The target is a cyclase from Rhodospirillales.

Target sequence: MWTGDEADRPPLDIDARWIRVTEVRSPFVLFEFTIGDPDLTVELIMPYPAFEEFRRVQHAIVDISPEAAAPLRALAARTPAAVAM

Starting minibinder: MRVRIRIELDEDGKSYTITITDLETGKTVRIEADGPPSELPPEELAELILDALKELGVPDPEEIADVIKKVLKAIR

Here is the predicted structure of the unmutated complex.
């Protein structure tokens, strides 16, 4: 009896950029950054102005953990806009 | 294999600490870059990271180093 294999895995998007904000330790934002492969995640810790510039330049999809949402909003309100480009 | 890569900027954004941990063994390599990003280009930091990954014995260390290099360029 012959049966075909099933292809049930979609290809990874090797160009997708993801940010997941995990914590805020004022004035720092702690987040995970992923390019393409979800198994290759880099943890980043940077001050809010640097985080905002990084997010913008990468055009990343941003996911904010529930624990970080209110602290991130508060930090953003206290921080001047990112330094100009 | 699991590798934790952490890149921490100082409050002024001019210094980096890069920590690479092999989560299976707990072996850790730490790289500190003092001064502005222009004094140690991301390509040179990526080479140091590649050497550390090879010393740790991580499979496919070039792929991991490439990701870190992209991140380092983005921080500048």
């Amino acid at each position: 009896m012959w049966t075909g294999d099933e292809a049930d895995r979609p290809p990874l998007d090797i160009d997708a950029r993801w940010i997941r904000v995990t914590e805020v330790r004022s004035p720092f934002v702690l987040f995970e950054f992923t390019i393409g492969d979800p198994d290759l995640t880099v943890e980043l810790i940077m001050p809010y102005p640097a985080f905002e510039e990084f997010r913008r330049v990468q055009h990343a999809i941003v996911d904010i953990s529930p624990e970080a949402a209110a602290p991130l909003r508060a930090l953003a309100a206290r921080t001047p806009a990112a330094v100009a480009m | 294999m699991r590798v934790r890569i952490r890149i921490e900027l100082d409050e002024d954004g001019k210094s980096y600490t890069i920590t690479i941990t092999d989560l299976e063994t707990g072996k850790t390599v730490r790289i500190e870059a003092d001064g502005p990003p222009s004094e140690l280009p991301p390509e040179e930091l990526a080479e140091l990271i590649l050497d550390a990954l090879k010393e740790l014995g991580v499979p496919d260390p070039e792929e991991i180093a490439d990701v870190i290099k992209k991140v380092l360029k983005a921080i500048r």

Every structure and ranking here is a computed prediction, with no affinity measurement behind it.

The first step is R4V/I5T/V71N. Binder R4 forms a salt bridge with target E43, I5 pairs with the E43 backbone and touches target V42, and V71 rests on target F33 and L44. The variant ranks far worse than the start and yields no reliable pose. Losing the salt bridge could contribute, as could placing a polar amide against hydrophobic side chains.

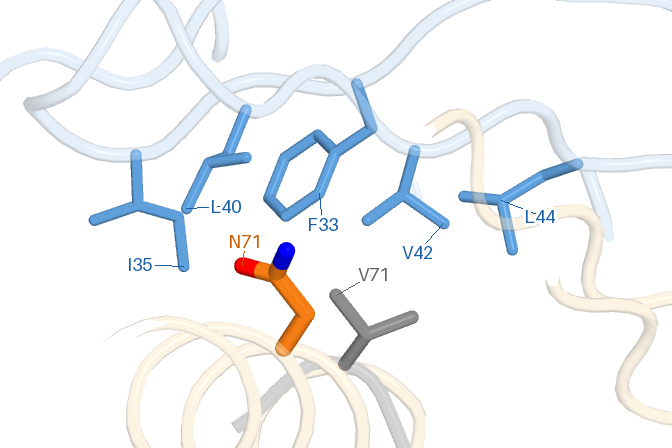
V71N near target F33, I35, L40, V42 and L44, with the old side chain gray, the new one orange and target residues blue. The close-ups each come from a single predicted structure, whose polar contacts are dashed; the text counts only contacts that most of the models share.

Next comes R2G/V67H/I68M. Of these, only V67 has a steady contact, with target L40. The result ranks better and becomes the incumbent, the design on which later substitutions are made. H67 lies against target I35 and L40 and hydrogen-bonds to the L40 backbone, while M68 reaches target V42. Although some contacts elsewhere lapse, histidine's combination of a flat ring and a polar nitrogen plausibly suits this site.

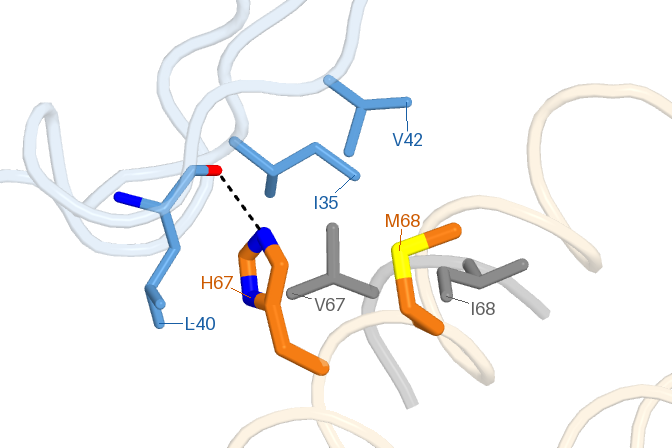
V67H and I68M beside target I35, L40 and V42.

R4E/I7E/A74L alters the salt bridge to target E43 along with two nonpolar positions. Binder I7 covers target V42 and L44 and pairs with the backbone of E43 and I45; A74 touches target F33 and makes a backbone hydrogen bond to Q58. This ranks far worse, with no dependable placement. Glutamate could repel E43 from position 4 and would be costly to bury at position 7.

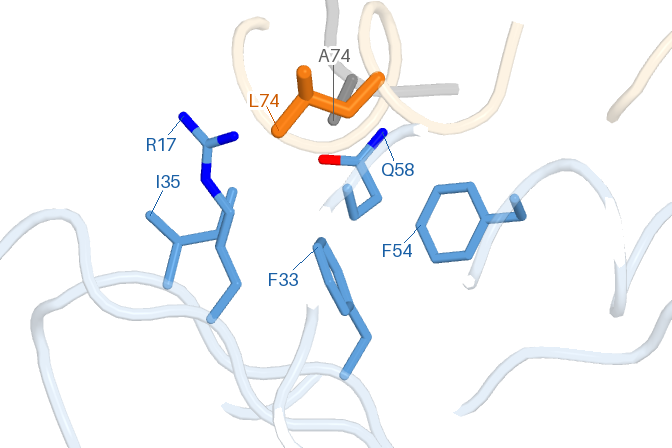
A74L among target R17, F33, I35, F54 and Q58.

In P59E/M68L/I75L, binder P59 has no steady contact, M68 sits on target V42, and I75 grazes target L44 and F54. The ranking is essentially unchanged, so the incumbent stays. L68 keeps the V42 contact and L75 settles more fully against L44 and F54, suggesting that both sites accept leucine.

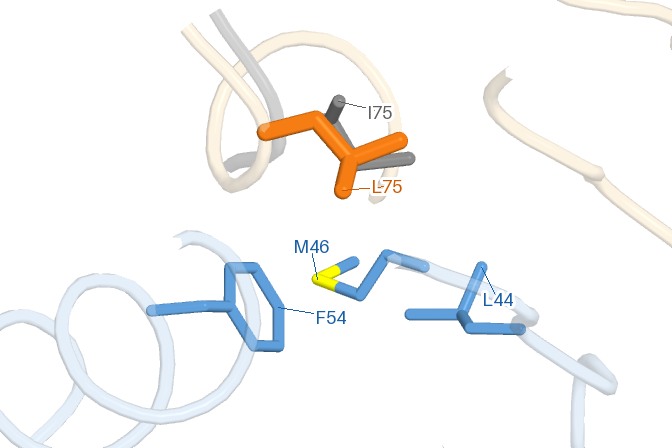
I75L beside target L44, M46 and F54.

The next step, I5V/D10R/A74V, changes binder I5, backbone-paired with target E43; D10, which brushes target F28 and P47; and A74, next to target F33 and Q58. It ranks far worse. Without a trustworthy pose the cause is open, though β-branched valine is less suited to a helix than alanine.

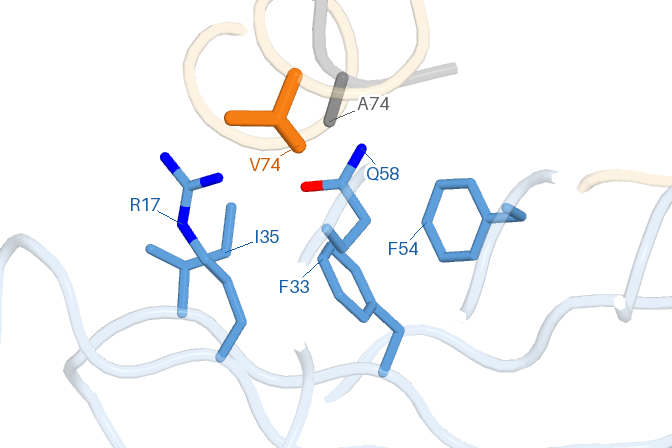
A74V among target R17, F33, I35, F54 and Q58.

R4Q/L9A/V71S replaces the arginine bridging to target E43, the leucine that touches target M46 and pairs with the I45 backbone, and the valine now resting on target V42. The ranking is far worse, and the binder shifts. Q4 hydrogen-bonds to E43, A9 keeps its partners and S71 meets target I35, but binder H67 loses its bond to target L40. Smaller side chains at 9 and 71 may leave too little hydrophobic support.

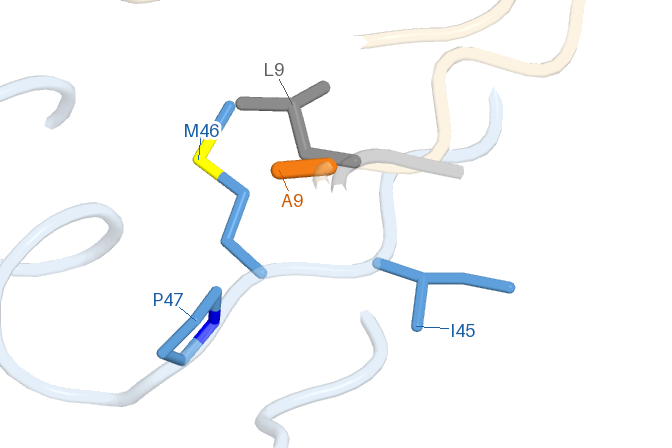
L9A beside target I45, M46 and P47.

With E11L/Y16L/E44R, the only replaced residue in steady contact is binder E11, against target P27. This design ranks better and takes over as the incumbent. L11 spreads across target P27, F28 and P47, while binder L16 and R44 remain clear of the target. Leucine on a nonpolar patch is the likeliest explanation, although the other substitutions could help through the binder's own fold.

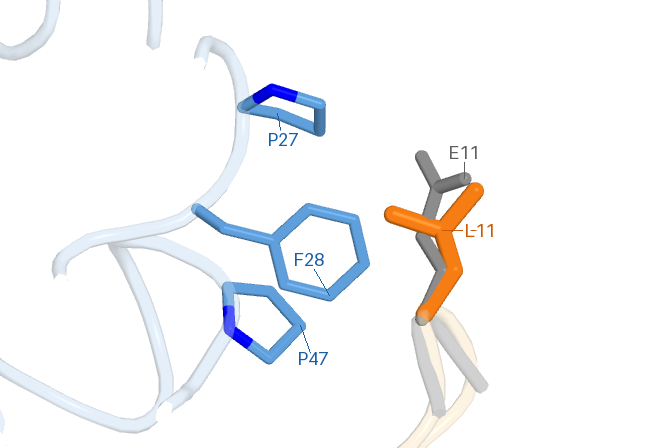
E11L against target P27, F28 and P47.

M1V/H67W/V71G follows. Binder M1 skims target D39, H67 touches target I35 and bonds to the L40 backbone, and V71 contacts target F33 and V42. The variant ranks far worse and cannot be placed with confidence. Tryptophan may not fit where histidine does, and glycine both removes a hydrophobic side chain and tends to loosen helices.

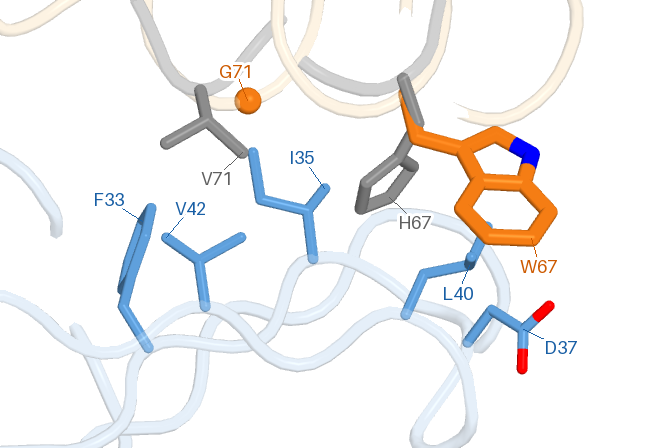
H67W and V71G, overlaid on the incumbent's pose, near target F33, I35, D37, L40 and V42.

I5V/R6L/D10E involves binder I5, paired with target E43; R6, which forms a salt bridge to E43 and lies along target I45; and D10, at the fringe of target F28 and P47. The outcome is a far worse rank. L6 hardly reaches E43, E10 lands on I45, and binder L9 now pairs with E43 instead. The strand has apparently slipped out of register, bringing binder E8 close to the like-charged E43.

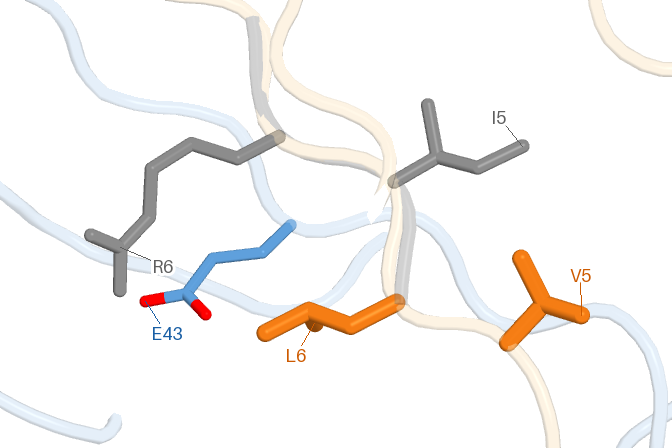
R6L and I5V near target E43, with the incumbent superimposed on the variant.

Before R4H/I64S/A74T, binder R4 only grazes target E43, I64 has no steady partner, and A74 contacts target F33 and Q58. The step ranks far worse. H4 gains a hydrogen bond to E43 and S64 brushes target L40, but T74 only skims target F54 and Q58. Binder H67 also loses its hydrogen bond, and I75 its contact with target L44, suggesting a less well seated helix.

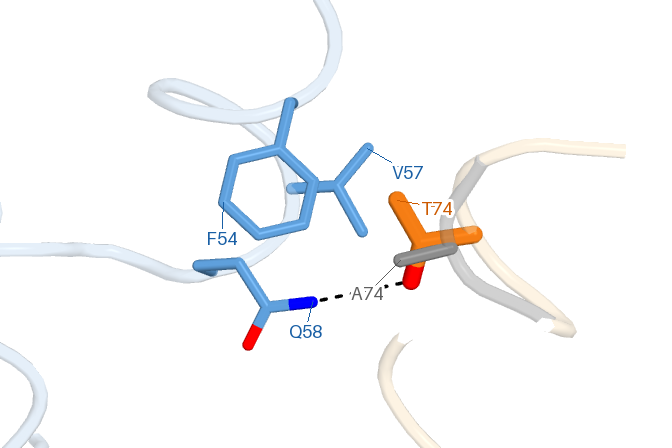
A74T near target F54, V57 and Q58, with the incumbent superimposed on the variant.

R4A/V71E/A74L changes the arginine near target E43, the valine on target F33 and V42, and the alanine by F33 and Q58. It ranks far worse. A4 just reaches target T41, and L74 broadens its contacts to target R17, F33 and I35 while keeping the Q58 bond. However, E71 presses a charge against target I35 and V42, and binder H67 loses its hydrogen bond. These costs may outweigh the added packing.

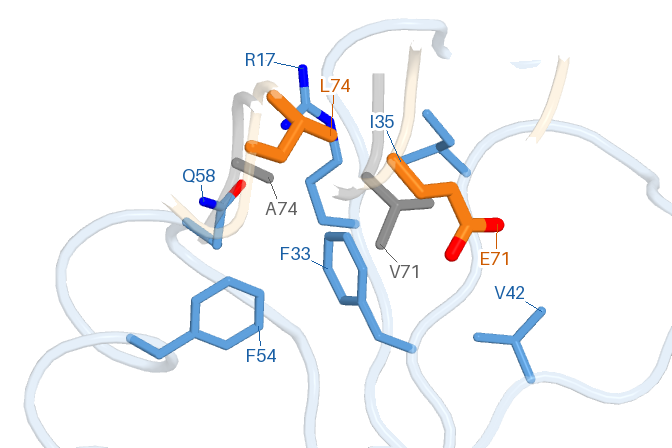
A74L and V71E among target R17, F33, I35, V42, F54 and Q58.

R6Q/L9I/M68S takes in the residues that bridge to target E43, touch target M46 and rest on target V42, respectively. It ranks about level with the incumbent, which is retained. Q6 hydrogen-bonds to E43, I9 preserves leucine's contacts, and S68 nearly leaves V42. Neither the charge at 6 nor the bulk at 68 seems essential, though new contacts from binder V71 to target L44 and A74 to target F54 may compensate.

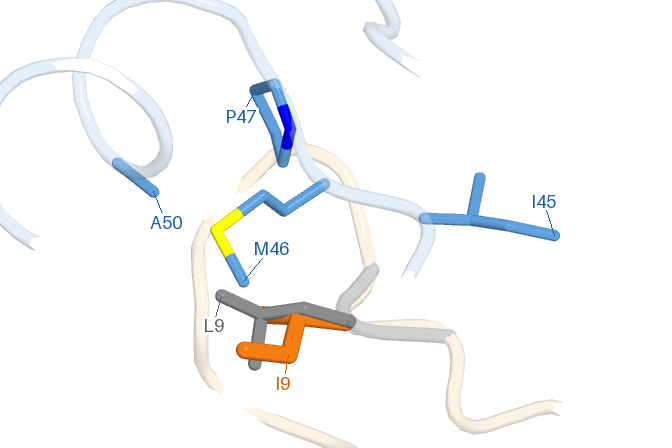
L9I beside target I45, M46, P47 and A50.

In L11P/H67I/V71I, binder L11 starts on target P27, F28 and P47, H67 on target I35 and L40, and V71 on target F33 and V42. The design ranks far worse. P11 retains only F28, and I67 touches L40 but has no side-chain donor for its backbone. I71 adds I35, yet binder A74 and I75 lose packing, so the larger residue may be propping the helix away.

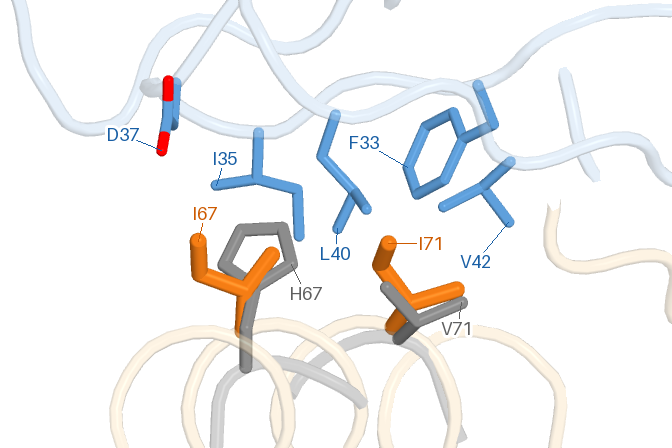
V71I and H67I among target F33, I35, D37, L40 and V42.

M1D/I7Y/H67K replaces the methionine skimming target D39, the isoleucine over target V42 and L44, and the histidine bonded to target L40. A far worse rank results. D1 has no steady partner, Y7 keeps its backbone pairing and L44 but gives up V42, and K67 touches L40 without the hydrogen bond. Both Y7 and K67 plausibly match the surface less well than their predecessors.

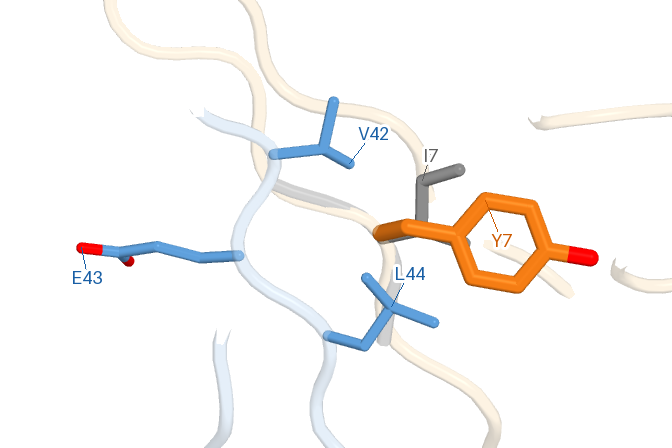
I7Y beside target V42, E43 and L44.

I7F/D10H/L11I changes binder I7, on target V42 and L44, together with D10 and L11, which border target F28 and P47. This ranks far worse, and the strand slides. F7 keeps V42 but loses L44, H10 meets target F28 and I45, and I11 takes over pairing with the I45 backbone. Binder E8 again approaches target E43. An aromatic ring at 7 may disfavor the original register, but so may the loop changes.

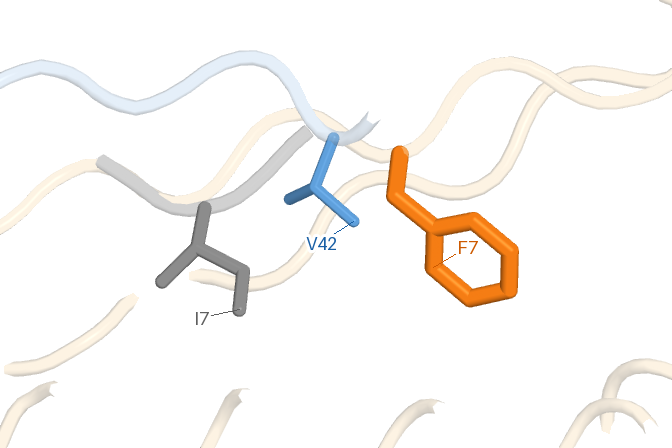
I7F near target V42, with the incumbent superimposed on the variant.

For L9I/D10S/L48R, binder L9 begins against target I45 and M46, D10 lightly touches target F28 and P47, and L48 has no steady contact. The variant ranks far worse. I9 moves onto target V42 and L44, displacing binder I7 from L44, while S10 grazes I45 and R48 stays off the target. Since L9I was tolerated earlier, suspicion falls on losing D10 or on arginine disturbing the binder's fold.

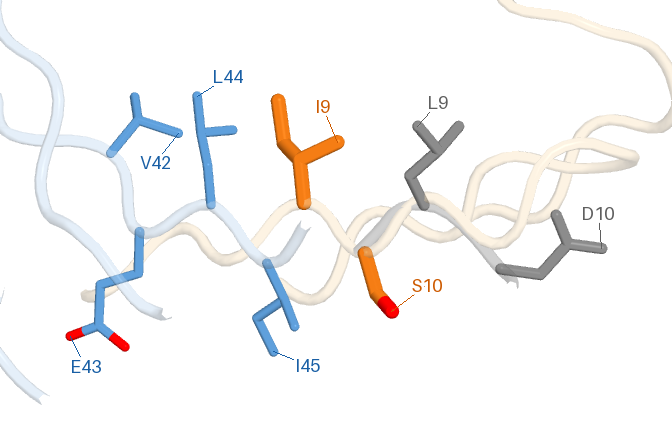
L9I and D10S near target V42, E43, L44 and I45, with the incumbent superimposed on the variant.

R6A/L9A/I75F replaces the arginine on target E43 and I45, the leucine on target M46, and the isoleucine on target L44 and M46. The rank is far worse. A6 scarcely reaches E43, A9 keeps its partners with a much smaller side chain, and F75 trades M46 for target F54. Trimming both strand residues probably leaves too little surface buried, although phenylalanine may share the blame.

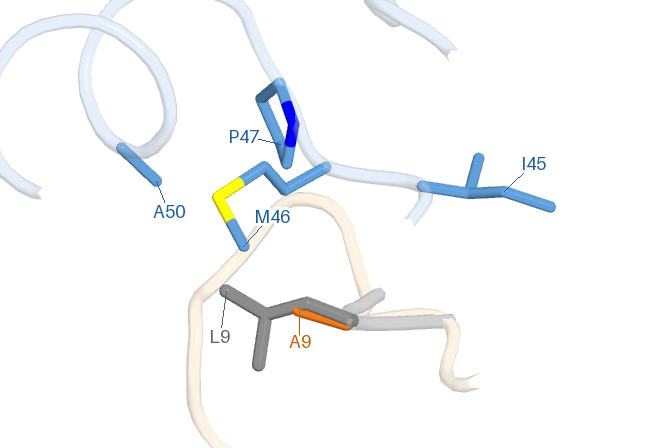
L9A near target I45, M46, P47 and A50.

L9I/D22N/I75L changes binder L9, against target I45 and M46; D22, with no steady contact; and I75, against target L44 and M46. It ranks better and becomes the incumbent. I9 keeps the same partners, N22 remains off the interface, and L75 lies on L44 and target F54. Both L9I and I75L appeared in earlier ties, so the gain may come from their combination or from N22; the contacts do not settle it.

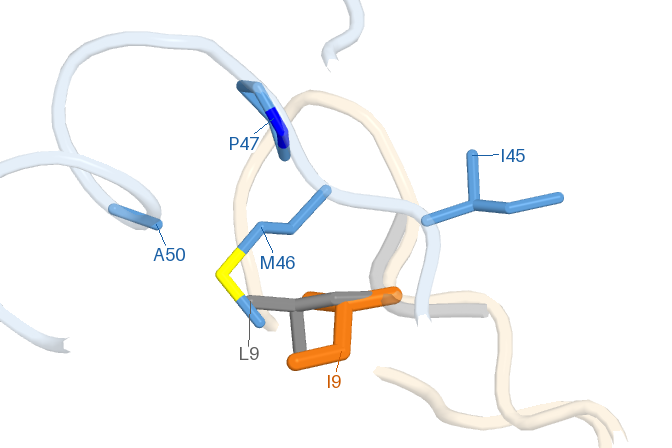
L9I near target I45, M46, P47 and A50.

T28A/A33V/G35K alters binder residues that have no steady contact with the target. It ranks far worse. The new residues make none either, yet the strand slips: binder I9 pairs with target E43, and binder R4 loses its salt bridge. The effect is presumably indirect, perhaps because the loop needs glycine's flexibility at binder position 35.

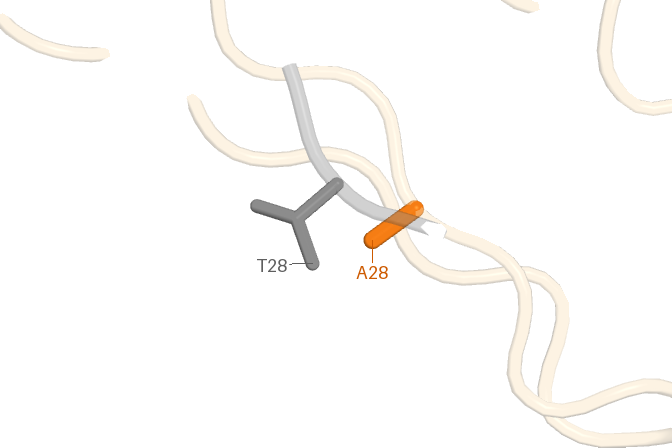
T28A in the binder, with no target residue close enough to be drawn.

The best design overall carries R2G/V67H/I68M, E11L/Y16L/E44R and L9I/D22N/I75L. It ranks far better than the start, and its interface is predicted with confidence.

Final sequence: MGVRIRIEIDLDGKSLTITITNLETGKTVRIEADGPPSELPPERLAELILDALKELGVPDPEEIADHMKKVLKALR

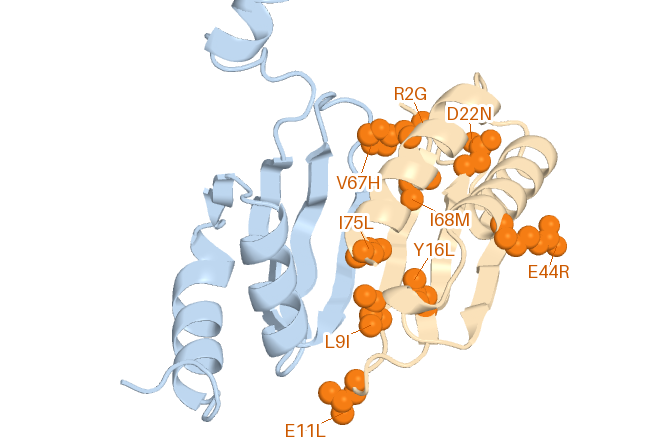
The final complex, with the target pale blue, the binder pale orange and side chains that differ from the start as orange spheres.

Because substitutions came in groups, preferences at single positions remain inferences. The predictions favor a binder strand whose residues 5, 7 and 9 pair with the backbone of target E43 and I45. Isoleucine at 7 covers target V42 and L44, isoleucine or leucine at 9 meets target M46, and leucine at 11 covers target F28 and P47. Arginines at 4 and 6 complement E43, with glutamine apparently tolerated at 6.

On the binder's helix, the favored residues are histidine at 67 for the target L40 backbone, valine at 71 against target V42, alanine at 74 by target F33 and Q58, and leucine at 75 against target L44 and F54. Position 68 is more forgiving.

The predictions argue against charged or aromatic residues at 7, alanine at 6 or 9, and the replacements tried for H67, V71 and A74. They also favor leaving binder D10 and the supporting fold intact, since changes with little direct contact can accompany a slip in register that brings binder E8 up against target E43.